A tryptophan sits on a strand of bacterial guanylate kinase, offering its broad aromatic ring to a binder. Around it lie charged side chains and leucine-bearing helices, and this is the surface our antibody Fv faces. Every structure and outcome here is computed, with a prediction rather than an experiment deciding each verdict.

The target: MVGKLFIISAPSGAGKTSLVTALLKNKSTLKRLITYTSRAPRVGEIYGYDYYFVSEAEFKLKIEEGFFLEWSLVYGAYYGSARSLLDSLASGQSFVAVVDRQGAQALCQLIKGAVLIWINTPSLSVLEDRLRARATDSQERIAYRLKLAEQEIKQEQVEVFFHYTVINDVFEEALSSLSALIDKNGVI

The starting antibody: VH: EVQLVESGGGLVQPDGSLRLSCAVSGYSITDAYFWNWIRQAPGKGLEWVASVFDPDVKLYNPSVKGRITISRDDSKNTFYLQMNSLRAEDTAVYYCAREPVRYSWKWFDVWGQGTLVTVSS VL: DIQLTQSPSSLSASVGDRVTITCRASQSYSLLIIWNINWYQQKPGKAPKLLIYAADKLQSGVPSRFSGSGSGTDFTLTISSLQPEDFATYYCQQGRFHPYTFGQGTKVEIK

HC and LC mark the antibody's heavy and light chains, each numbered sequentially; residues without a chain label belong to the target. At the start, HC Phe34 and HC Phe53 rest against our tryptophan, Trp71, while the first LC loop reaches Leu86, Leu110 and Lys112.

## Step 1: HC 104 and 105

With HC Ser104→Ala/Trp105→Leu in place, predicted binding rises. In the third HC loop, the serine only grazed Ala106, Gln109 and Leu110. Alanine settles against all three and hydrogen-bonds to Gln109 through its backbone, while leucine keeps the tryptophan's Gln109 contact. A small nonpolar group may suit this helix face, though we cannot separate the two replacements. This becomes the current lead.

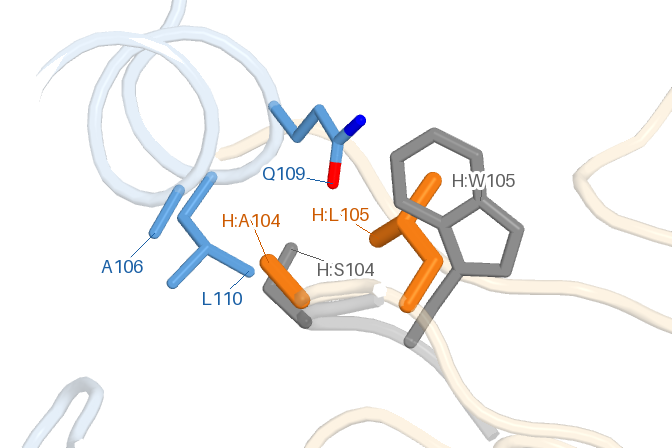
HC Ser104→Ala/Trp105→Leu beside Ala106, Gln109 and Leu110, with old side chains gray, new ones orange and target residues blue. The close-ups each come from a single predicted structure, whose polar contacts are dashed; the text goes by what most predictions agree on, which may be fewer bonds.

## Step 2: HC 57 and LC 34

Following HC Val57→Leu/LC Ile34→Lys, the modelled complex shows impaired binding. The leucine, in the second HC loop, reaches beyond Lys60 to Ile63 and Glu64. The lysine hydrogen-bonds to the Cys108 backbone but gives up isoleucine's contacts with Gln109 and Ile111. Placing a positive charge beside Lys112 may also cost something. We keep the current lead.

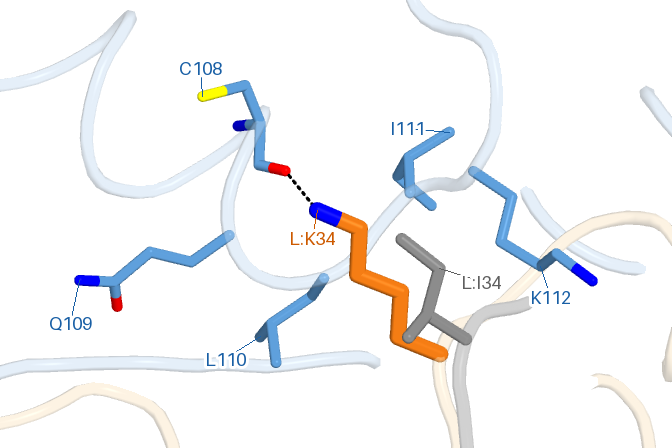
LC Ile34→Lys beside the target stretch from Cys108 to Lys112.

## Step 3: HC 57 and LC 31

Per the model, HC Val57→Leu/LC Leu31→Ser probably leaves affinity about the same. HC Leu57 again adds Ile63 and Glu64, and either residue at LC 31 merely brushes Lys112. Losses elsewhere, including HC Phe53 against Trp71, may offset the gains. The lead stands, and suspicion for step 2 shifts toward LC Lys34.

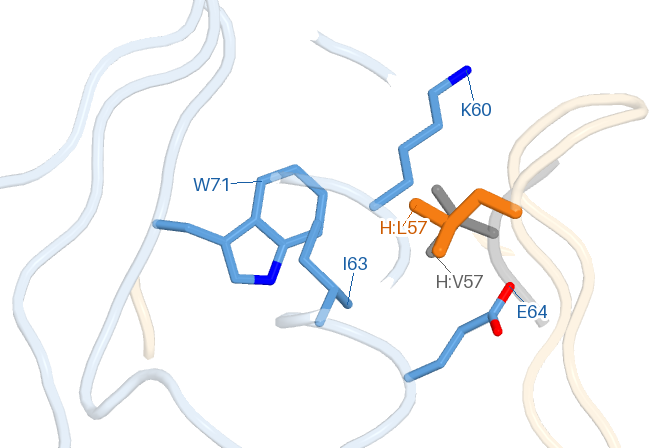
HC Val57→Leu with Lys60, Ile63, Glu64 and Trp71.

## Step 4: HC 56 and 103

Were the binder to take on HC Asp56→Glu/Tyr103→Leu, we would expect a large loss of binding. The aspartate formed a salt bridge with Lys60, and the tyrosine skimmed Gln109. Glutamate keeps the charge with a longer reach, but the model cannot place this variant reliably, so the cause stays open. Both replacements are dropped.

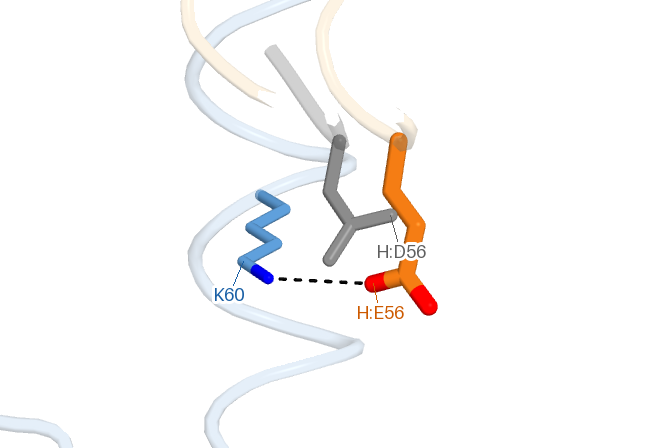
HC Asp56→Glu near Lys60.

## Step 5: HC 54 and LC 34

With HC Asp54→Arg/LC Ile34→Trp in place, predicted binding falls sharply. The aspartate paired with Lys60 and hydrogen-bonded to Tyr78; arginine would put like charges together. Tryptophan may crowd the isoleucine's place beside Ile111. No dependable structure emerges to test either idea, and the lead stays.

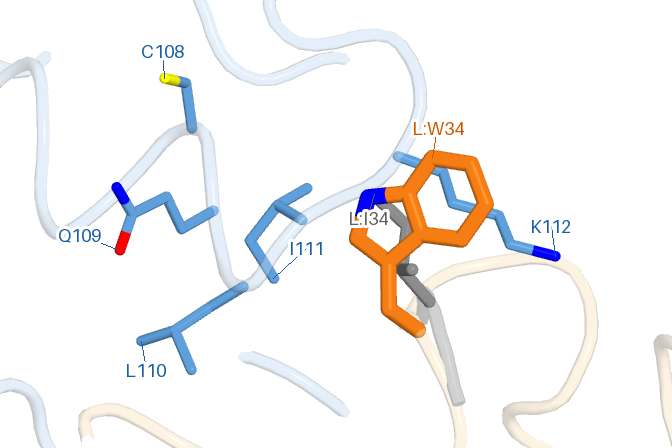
LC Ile34→Trp alongside target residues Cys108 through Lys112.

## Step 6: LC 29 and 97

Following LC Tyr29→Arg/Phe97→Leu, the computed complex shows severely impaired binding. Both rings lay against Leu86, with the tyrosine also hydrogen-bonding to Asp87 and the phenylalanine, from the third LC loop, touching Arg83. Losing that nonpolar cover could matter, but the new arrangement is too uncertain to read. Neither replacement is kept.

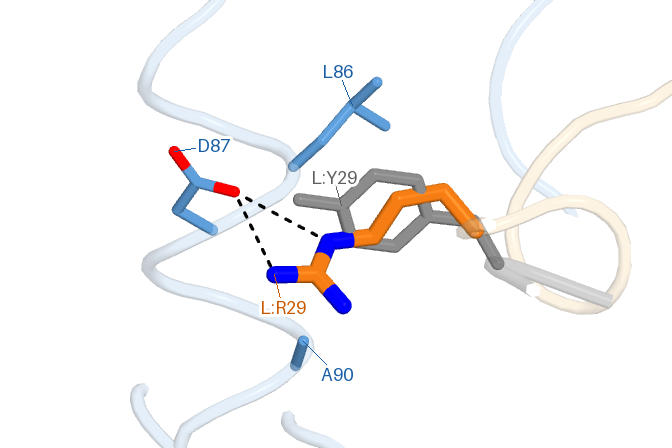
LC Tyr29→Arg with Leu86, Asp87 and Ala90.

## Step 7: HC 100 and LC 98

Per the model, HC Pro100→Asn/LC His98→Arg probably boosts affinity. Neither position touches the target steadily, before or after, so direct contacts do not explain this. Perhaps the loops resettle: HC Tyr103 gains Gln105 and Gln109, and HC Val57 gains Trp71, although HC Asp54 loses its salt bridge. This is now the current lead.

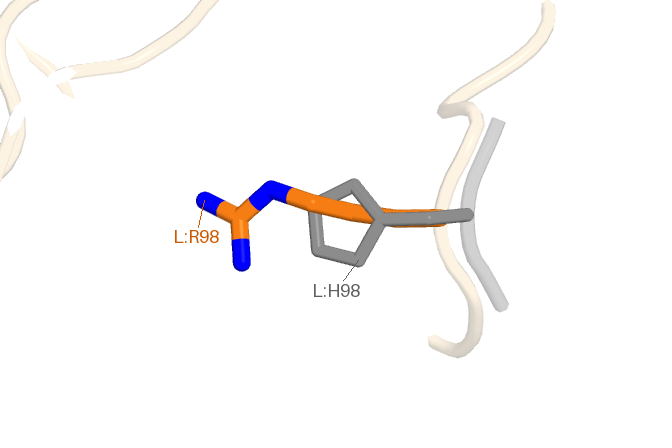
LC His98→Arg, with no target residue close enough to draw.

## Step 8: HC 105, LC 34 and 97

Were the binder to take on HC Leu105→His/LC Ile34→Tyr/LC Phe97→Gln, the predicted result would be a steep loss of binding. The original residues met Gln109, the stretch from Gln109 to Lys112, and Leu69, Arg83 and Leu86, respectively. All three become more polar, which may suit these partly greasy surfaces poorly. No trustworthy placement results, and the lead holds.

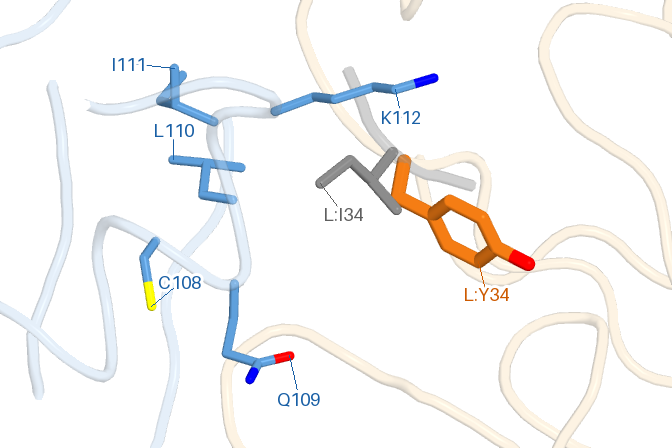
LC Ile34→Tyr next to the Cys108 to Lys112 segment.

## Step 9: HC 55 and 57, LC 34

With HC Pro55→Thr/HC Val57→Phe/LC Ile34→Lys in place, modelled binding drops heavily. The proline had no lasting contact but may shape its loop, and the valine lay against Lys60 and Trp71. Lysine again displaces the well-nestled LC Ile34. Without a credible complex we cannot divide the blame, and all three are discarded.

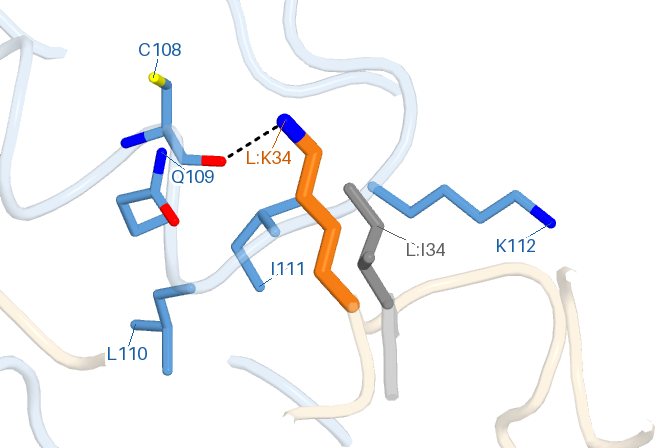
LC Ile34→Lys facing Cys108, Gln109, Leu110, Ile111 and Lys112.

## Step 10: HC 32 and LC 30

Following HC Ala32→Glu/LC Ser30→Glu, the prediction shows greatly impaired binding and no reliable structure. The alanine had no steady partner and the serine only grazed Lys112, so the old contacts explain little. Added negative charge might be unwelcome near the target's acidic residues. The lead is unchanged.

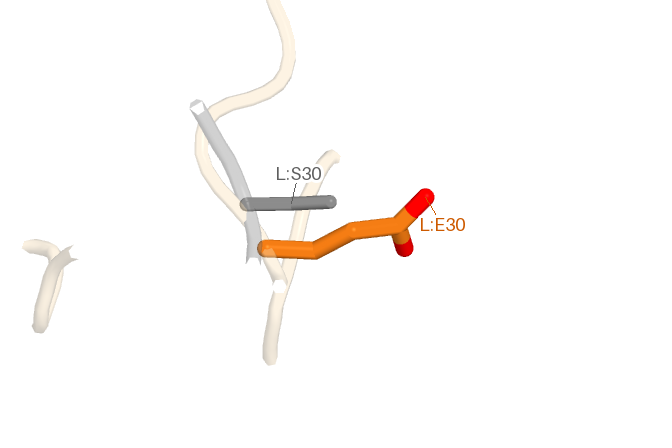
LC Ser30→Glu, with no target residue within drawing range.

## Step 11: HC 57 and 101, LC 31

Per the model, HC Val57→Leu/HC Val101→Lys/LC Leu31→Ser probably boosts affinity greatly. HC Val101 had no steady contact, whereas lysine forms a salt bridge with Glu70, next to Trp71. HC Leu57 adds Ile63, LC Ser31 stays peripheral, and HC Tyr33 joins in against Trp71. The leucine and serine were neutral together in step 3, which points to the lysine, though that was on an earlier lead. All three enter the current lead.

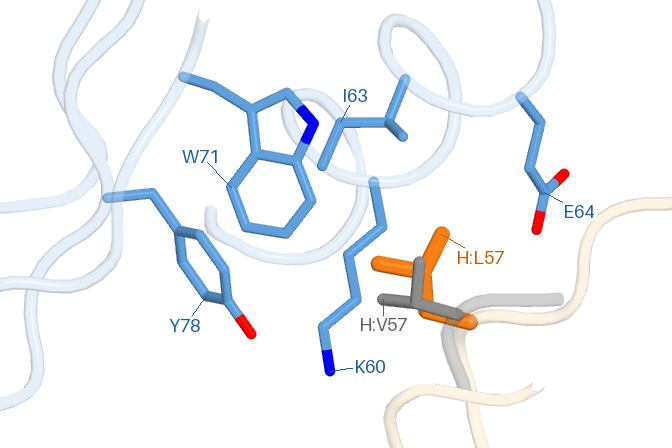
HC Val57→Leu among Lys60, Ile63, Glu64, Trp71 and Tyr78.

## Step 12: HC 104 and LC 34

Were the binder to take on HC Ala104→Thr/LC Ile34→Thr, we would expect binding to suffer badly. HC Thr104 adds a hydrogen bond to Gln109 but loses Glu70 and Leu110. LC Thr34 retains only the backbone hydrogen bond with Leu110. The salt bridges from HC Lys101 and HC Lys106 to Glu70 vanish too. One extra hydrogen bond seems poor payment for all that, and the lead stays.

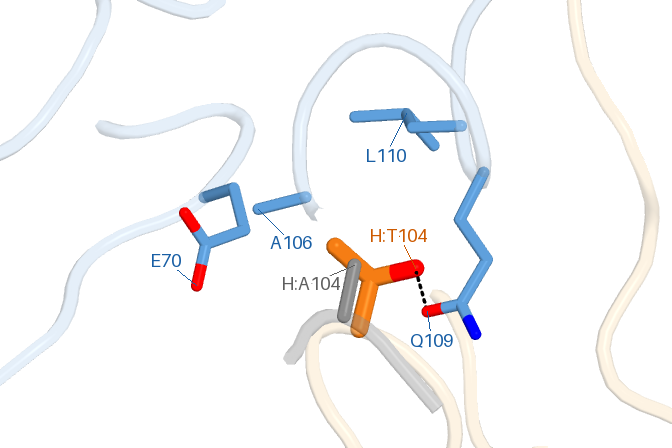
HC Ala104→Thr with Glu70, Ala106, Gln109 and Leu110.

## Step 13: HC 34, LC 33 and 97

With HC Phe34→Tyr/LC Ile33→Val/LC Phe97→Tyr in place, predicted binding falls steeply. These look like gentle changes: two added hydroxyls and one carbon removed. Yet the originals touched Trp71, Leu86, and Leu69 with Arg83, respectively, and those fits may leave little slack. The model finds no convincing arrangement, and we keep the lead.

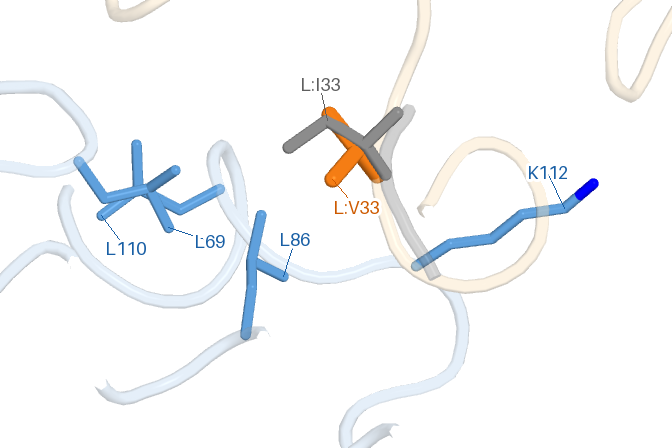
LC Ile33→Val with Leu69, Leu86, Leu110 and Lys112.

## Step 14: HC 53 and LC 97

Following HC Phe53→Leu/LC Phe97→Ser, the modelled complex shows much weaker binding. HC Phe53 lay against Trp71, Leu73 and Tyr78; leucine only skims the last two. The serine loses Leu69 and scarcely reaches Arg83, and the HC Lys101 salt bridge goes as well. The smaller side chains apparently leave these surfaces uncovered. Both are set aside.

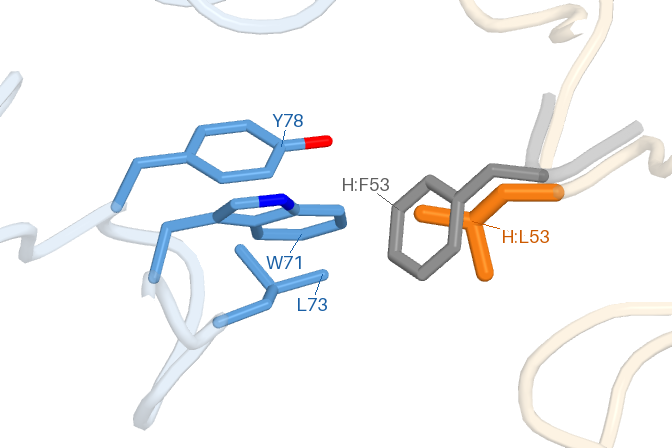
HC Phe53→Leu beside Trp71, Leu73 and Tyr78.

## Step 15: HC 58, 103 and 104

Per the model, HC Lys58→Arg/Tyr103→Asp/Ala104→Ile probably lowers affinity substantially. HC 58 just brushes Glu64 either way. The tyrosine spanned Gln102, Gln105, Ala106 and Gln109, while the short aspartate hardly reaches Gln109. Isoleucine loses Glu70 and the backbone hydrogen bond to Gln109, perhaps through crowding, and two HC rings leave Trp71. The lead remains.

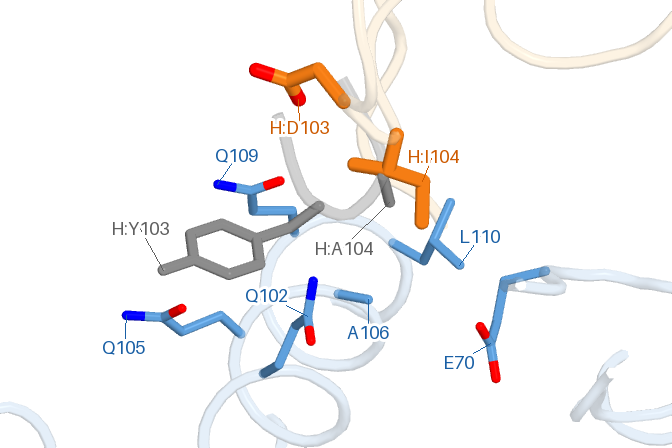
HC Tyr103→Asp/Ala104→Ile with Glu70, Gln102, Gln105, Ala106, Gln109 and Leu110.

## Step 16: LC 29 and 97

Were the binder to take on LC Tyr29→Phe/Phe97→Met, the predicted result would be essentially no change in binding. LC Phe29 keeps Leu86 but loses Asp87, hydrogen bond included, and methionine keeps Arg83 but loses Leu69. Those lost contacts seem dispensable when sizeable nonpolar side chains remain. With no gain, the lead stands.

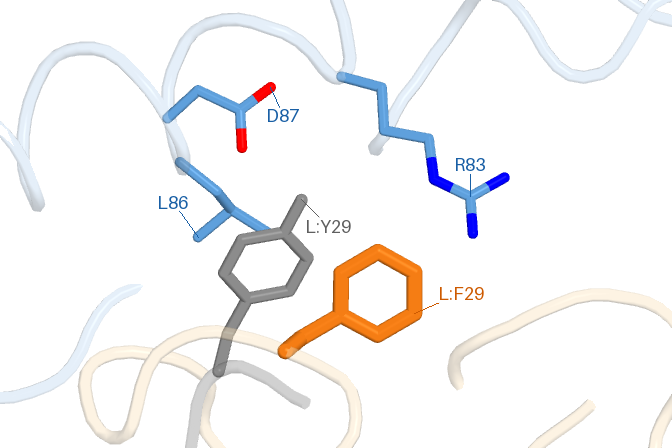
LC Tyr29→Phe near Arg83, Leu86 and Asp87.

## Step 17: HC 34 and LC 97

With HC Phe34→Arg/LC Phe97→Ile in place, computed binding falls dramatically. Arginine puts a charge where a ring met Trp71, and branched isoleucine may not reach Arg83 as phenylalanine and methionine do. Both ideas remain guesses, since the complex cannot be modelled with confidence. Neither replacement is carried forward.

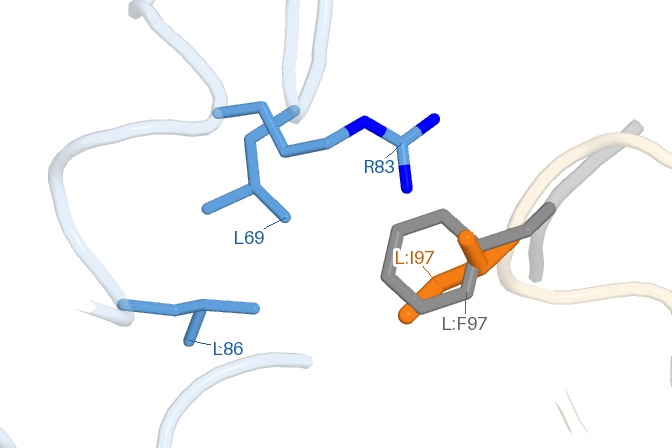
LC Phe97→Ile with Leu69, Arg83 and Leu86.

## What the target wants

The best design is the lead from step 11, predicted to bind far better than the start through a confidently modelled interface. It carries HC Val57→Leu/Pro100→Asn/Val101→Lys/Ser104→Ala/Trp105→Leu and LC Leu31→Ser/His98→Arg.

Its sequence: VH: EVQLVESGGGLVQPDGSLRLSCAVSGYSITDAYFWNWIRQAPGKGLEWVASVFDPDLKLYNPSVKGRITISRDDSKNTFYLQMNSLRAEDTAVYYCARENKRYALKWFDVWGQGTLVTVSS VL: DIQLTQSPSSLSASVGDRVTITCRASQSYSSLIIWNINWYQQKPGKAPKLLIYAADKLQSGVPSRFSGSGSGTDFTLTISSLQPEDFATYYCQQGRFRPYTFGQGTKVEIK

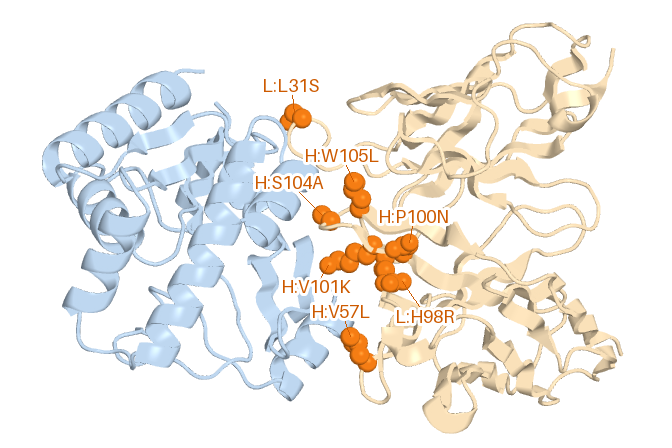
The whole final complex, with the target pale blue, the binder pale orange and side chains that differ from the start as orange spheres.

The predictions favor aromatic rings at HC 33, 34 and 53 around Trp71, with HC Leu57 alongside. They favor complementary charges: lysines at HC 101 and 106 for Glu70, and aspartate at HC 54 for Lys60. Along the Gln109 helix, they favor tyrosine at HC 103, a small alanine at HC 104 and leucine at HC 105.

On the light chain, they favor keeping LC Leu32 and LC Ile34, which combine nonpolar contact with backbone hydrogen bonds to Lys112 and Leu110. LC 29 accepts tyrosine or phenylalanine, and LC 97 phenylalanine or methionine.

Because replacements always came in groups, the warnings are provisional. The predictions argue against charged, polar or bulky residues at LC 34, branched ones at HC 104, reversing the charge facing Lys60, and stripping the rings away from Trp71.